Designing a nanobody against glutaredoxin 1

The target is glutaredoxin 1 from Faunimonas pinastri: MANFRVYGFETCPFCKRALNMLLLDGATIDYVKLPTLEERTAWMDERGFVDGDRTFPKVYLVDKEQEVLIGGSDALELYLHTQRAIDEQIAA

The starting nanobody, numbered sequentially along its chain: QVKLEESGGGLVQAGGSLRLSCAASERVFRRRNIAWFRQAPGAEREFVAVISRDGRSTYYADSVKGRFTISRDNAKVTVYLQMNNLKREDTAVYFCAVTAIIRLETSPEDYFYWGQGTQVTVSS

All structures and binding outcomes here are computed predictions, with no experiment behind them.

Candidate 1. We begin with F112K+Y113I in the binder's CDR3, where F112 rests on target L19 and N20, and Y113 on target L23 and L24. Introduced into the starting design, the pair produces a loss in predicted binding. The variant has no reliable pose, perhaps because a charged lysine suits this leucine-rich helix poorly.

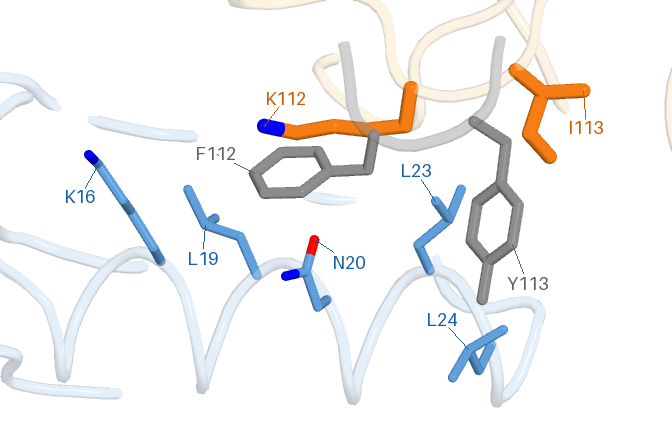
F112K+Y113I near target L19, N20, L23 and L24, with old side chains gray, new ones orange and target residues blue. In every panel, a dashed line is a polar contact in that particular model; the discussion ignores those that don't recur across predictions.

Candidate 2. Next is R32T+D110Q. R32, in CDR1, hydrogen-bonds to the backbone of target L23 and A27, while D110, in CDR3, forms a salt bridge with target K33 near the like-charged E10. Computed for this pair: weaker binding. Its placement is uncertain, and giving up the salt bridge may be part of the cost.

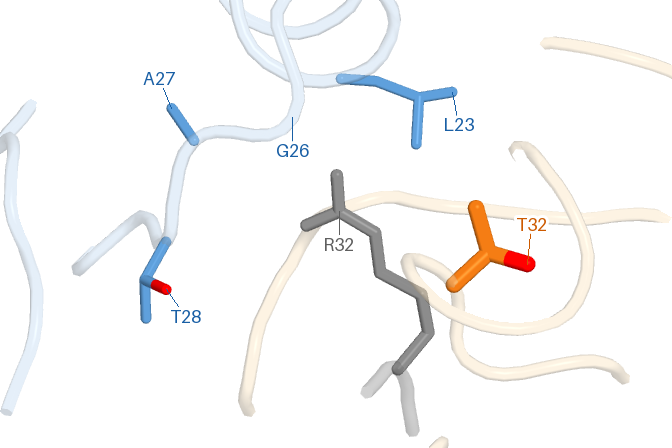
R32T beside target L23, G26, A27 and T28.

Candidate 3. Consider A100Y+E109W, both in CDR3. A100 nestles against target L23 and I29 and shares a backbone hydrogen bond with I29, whereas E109 only grazes target K16. The modeled complex suggests that the pair greatly loosens binding. No convincing pose emerges. Tyrosine may be too large for a spot where the backbones meet.

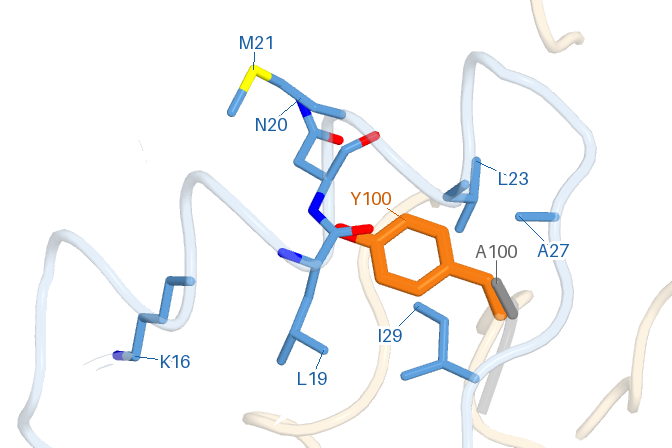
A100Y overlaid on the earlier pose, near target L19, L23, A27 and I29.

Candidate 4. In T99I+R103Y, also in CDR3, T99 merely brushes target L23, while R103 makes a salt bridge with target D30 and hydrogen-bonds to the backbone of target Y31. The variant is predicted to be strongly affinity-lowering. It has no dependable pose, plausibly because tyrosine cannot supply the positive charge that complements D30.

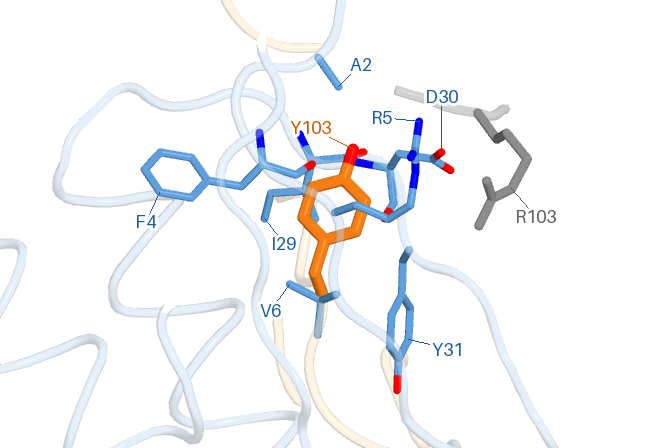
R103Y overlaid on the earlier pose, near target I29, D30 and Y31.

Candidate 5. I101F changes a CDR3 residue that lies against target Y31. By prediction, this variant should bind about as well as the running best, and it is not kept. The ring also reaches target L19 and I29, and binder I102 trades packing on I29 for D30. Meanwhile, binder R32 loses its hydrogen bond to target L23 and its contact with G26, so gains and losses may cancel.

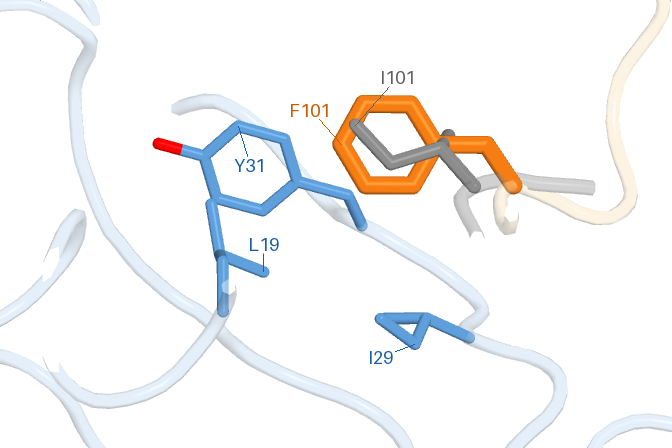
I101F among target L19, I29 and Y31.

Candidate 6. A100V+E109K revisits the alanine on target L23 and I29 and the glutamate at the edge of target K16. Model output for this pair: severely impaired binding. No pose can be trusted. Even valine may crowd position 100, and the new lysine could be repelled by K16.

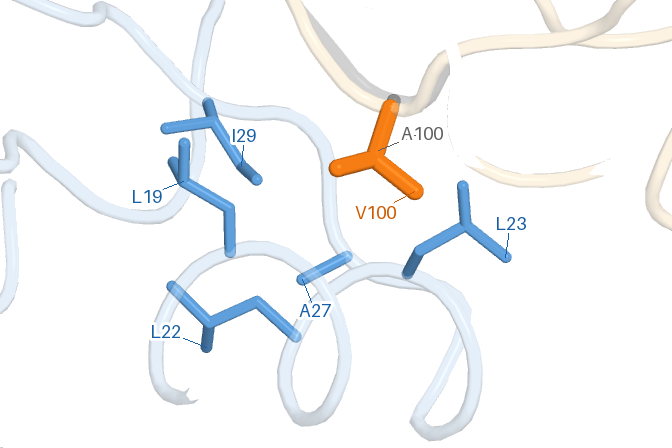
A100V overlaid on the earlier pose, near target L19, L22, L23 and I29.

Candidate 7. Now take R53G+T99D. R53, in CDR2, leans on target T28, and T99 skims target L23. Introduced into the running best, the pair produces a large loss in predicted binding. The complex is poorly defined. Glycine gives up the side-chain packing and aspartate puts charge near a leucine, so either could be responsible.

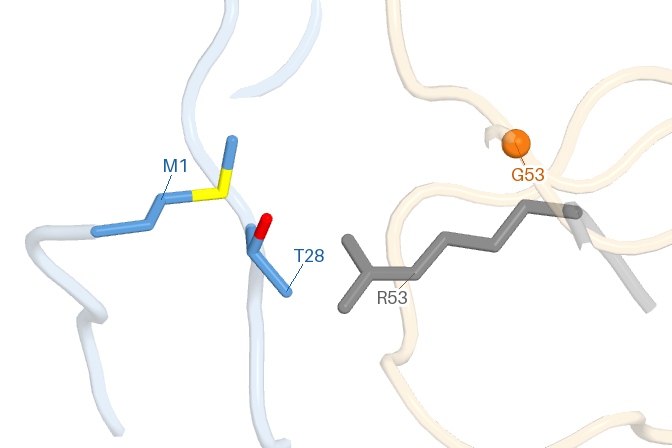
R53G near target M1 and T28.

Candidate 8. T99V+A100Y changes neighbors that lie lightly on target L23 and closely against L23 and I29, respectively. Computed for this pair: much weaker binding. There is no credible pose. Threonine to valine preserves shape, so suspicion falls on the bulky tyrosine, though it is never tested alone.

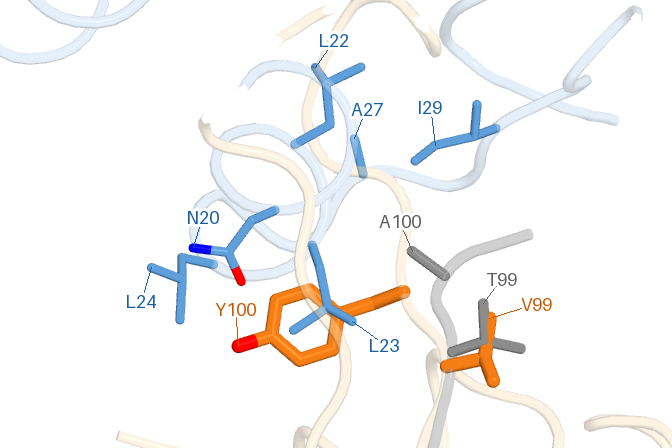
T99V+A100Y overlaid on the earlier pose, near target L22, L23, A27 and I29.

Candidate 9. We come to I102P+R103D. In CDR3, I102 touches target M1 and I29 and hydrogen-bonds to I29 backbone to backbone, while R103 pairs with target D30. The modeled complex suggests that these mutations sharply loosen binding. The pose is unresolved. Proline lacks the amide hydrogen used in strand pairing, and aspartate would face a like charge.

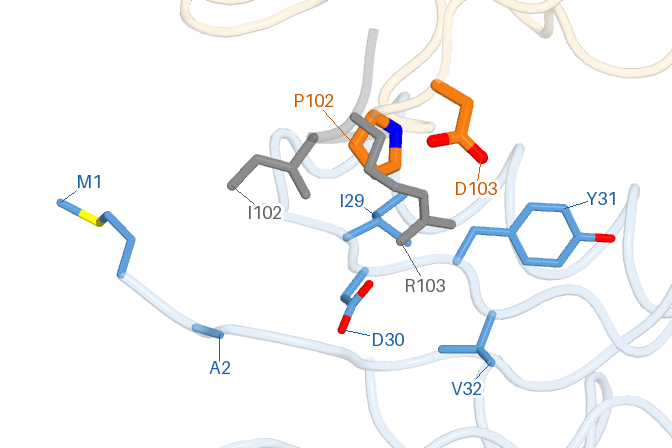
I102P+R103D near target M1, I29, D30 and Y31.

Candidate 10. R30S+R32N lies in CDR1. R30 has no lasting target contact, while R32 touches target G26 and bonds to the backbone of L23 and A27. The variant is predicted to be strongly affinity-enhancing and becomes the running best. S30 still makes no steady contact, N32 only grazes target L23, and binder Y113 gains packing on target N20. These contacts do little to explain the gain, and neither mutation can be credited alone.

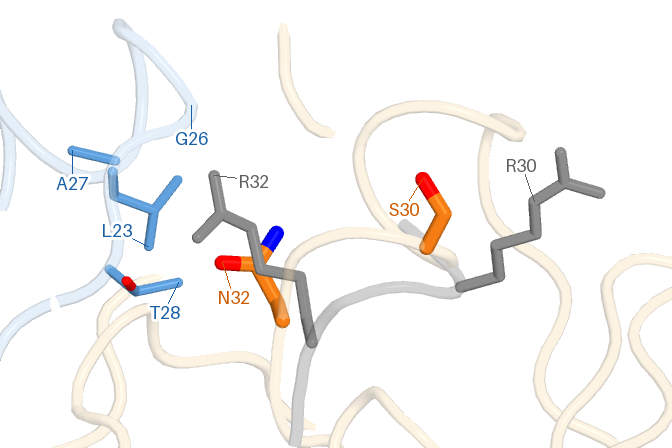
R30S+R32N with target L23, G26, A27 and T28.

Candidate 11. R27I replaces another CDR1 arginine, one in faint contact with target D25. By prediction, this variant should bind less tightly than the running best. The isoleucine finds no steady partner. Even a loosely placed positive charge may be useful near that aspartate.

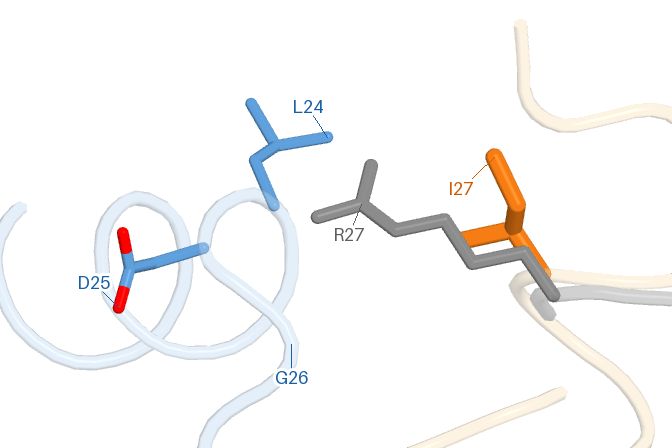
R27I near target L24, D25 and G26.

Candidate 12. In A100W+F112M, A100 still sits on target L23 and I29, and F112 now rests on target L19 and L23. Model output for this pair: greatly impaired binding. No stable placement is found. Tryptophan probably overfills the alanine's space, although the methionine may contribute.

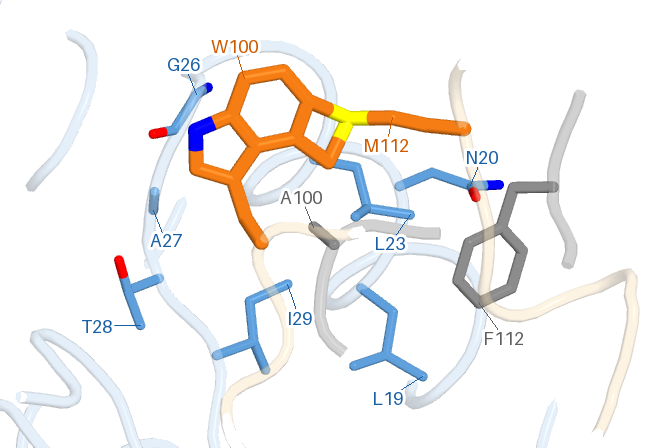
A100W+F112M near target L19, N20, L23 and I29.

Candidate 13. I102G removes a side chain that lies along target I29 and D30, at a residue whose backbone bonds to I29. Introduced into the running best, it produces a large loss in predicted binding. The pose becomes unreliable. Glycine could still form that bond, so the isoleucine's packing, or its preference for an extended backbone, probably matters.

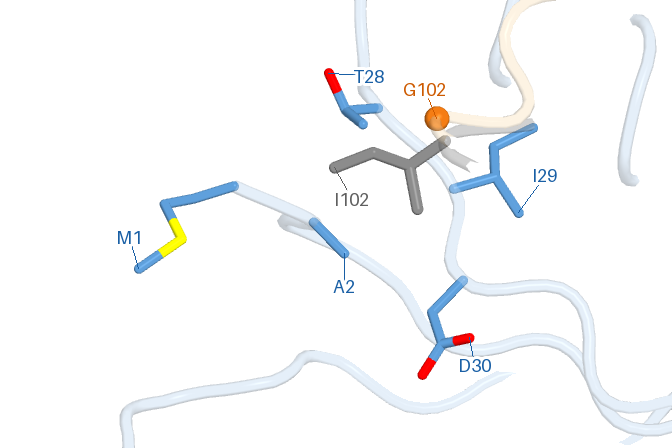
I102G near target M1, T28, I29 and D30.

Candidate 14. Turn to D110Y+Y113D. D110 pairs with target K33, while Y113 hydrogen-bonds to target N20 and covers N20, L23 and L24. Computed for this pair: far weaker binding. No clear pose results. The likely costs are removing the charge that meets K33 and placing a carboxylate beside leucines.

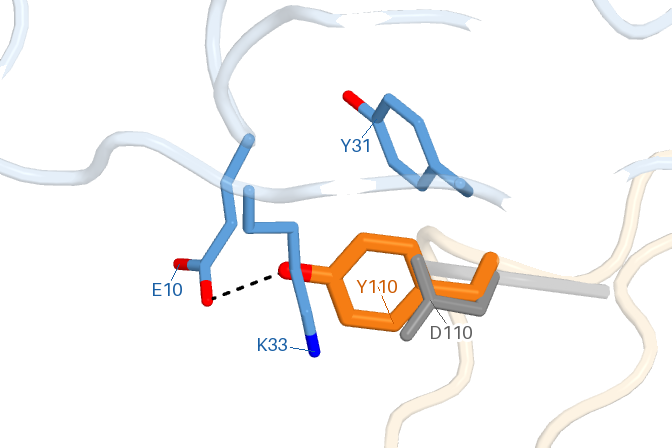
D110Y near target E10, Y31 and K33.

Candidate 15. F112P replaces the aromatic ring on target L19 and L23. The modeled complex suggests that it tightens binding, so it joins the running best. The proline packs against target N20 and L23. Binder V98 gains contact with target L23, I101 with L19 and E109 with E10, while binder R53 leaves target T28. A compact, rigid residue may help CDR3 settle against the helix.

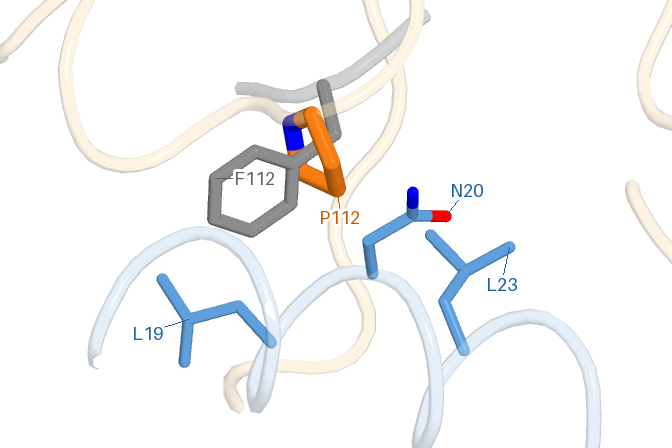
F112P beside target L19, N20 and L23.

Candidate 16. V98A+E105Q alters CDR3 where V98 touches target L23 and E105 forms a salt bridge with target K33. The variant is predicted to be strongly affinity-lowering. Its pose is in doubt. Trimming the hydrophobic contact, neutralizing the charge, or both could explain the drop.

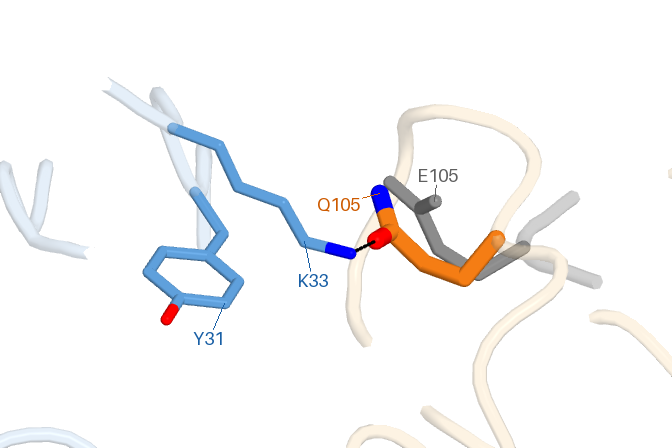
E105Q near target Y31 and K33.

Candidate 17. Next comes E109S+Y113S. E109 now touches target E10 and forms a salt bridge with K16, while Y113 bonds to target N20 and lies over L23 and L24. By prediction, this variant should bind more tightly than the running best, and it is carried forward. S109 only brushes target E10, K16 and L19, S113 grazes L23, and the binder's framework residue V2 now packs on L23. Removing an acid near E10 or making room for V2 might help, but the contacts do not settle it.

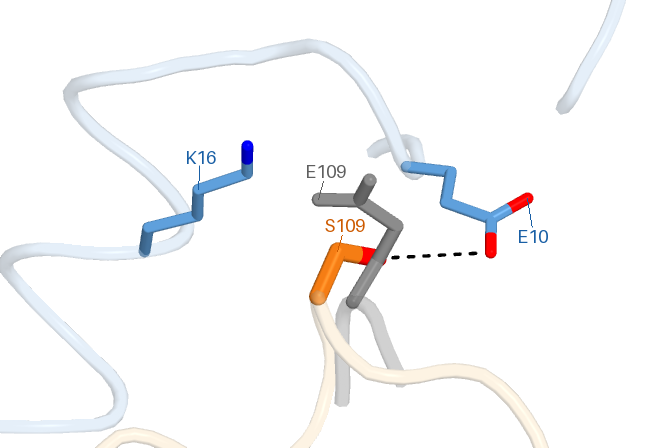
E109S near target E10 and K16.

Candidate 18. A100W+I101L changes the alanine on target L23 and I29 and the isoleucine against target L19, I29 and Y31. Model output for this pair: severely impaired binding. No trustworthy pose appears. Leucine is a mild substitution, so crowding at position 100 is again the likelier cause.

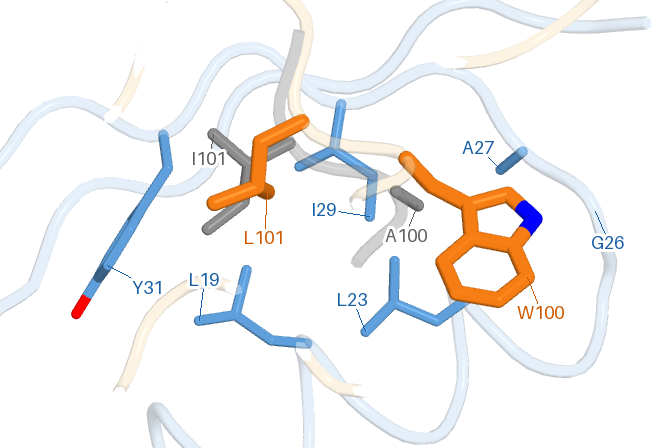
A100W+I101L near target L19, L23, I29 and Y31.

Candidate 19. I101D+S113T changes that same isoleucine and the serine skimming target L23. Introduced into the running best, the pair produces a large loss in predicted binding. D101 still touches target I29 and Y31 but loses L19, T113 hydrogen-bonds to target N20, and binder A100 no longer packs on I29. Charge in this hydrophobic patch is the probable cost, since phenylalanine was tolerated there.

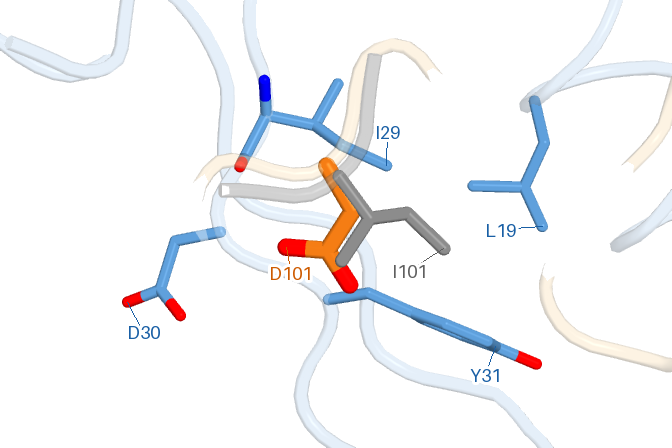
I101D near target L19, I29, D30 and Y31.

The best design overall is candidate 17, which carries R30S+R32N+E109S+F112P+Y113S and is predicted to bind far better than the start, with a confidently modeled interface: QVKLEESGGGLVQAGGSLRLSCAASERVFSRNNIAWFRQAPGAEREFVAVISRDGRSTYYADSVKGRFTISRDNAKVTVYLQMNNLKREDTAVYFCAVTAIIRLETSPSDYPSWGQGTQVTVSS

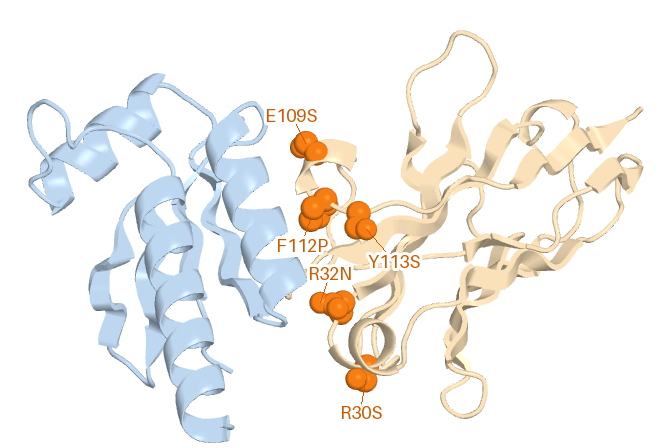
The final complex, with the target pale blue, the binder pale orange and side chains that differ from the start as orange spheres.

So what does this target want? The predictions favor a CDR3 that pairs its backbone with target I29 through binder A100 and I102. They favor a very small side chain at 100, a hydrophobic one at 101 facing target L19, I29 and Y31, and isoleucine at 102. On the target's helix, binder V2, V98 and P112 gather around L23, with proline preferred to phenylalanine at 112.

Around that core, the favored design matches charges: binder R103 meets target D30, and binder E105 and D110 meet target K33. Binder R27 hydrogen-bonds to the backbone of target D25, and binder S107 to target E10. Small polar residues do well at binder 30, 32, 109 and 113, though only paired changes support this.

The predictions argue against bulk at 100, charge at 101, glycine or proline at 102, and removing the charges at 27, 103, 105 or 110. Of those warnings, only I102G and R27I rest on a mutation tested alone.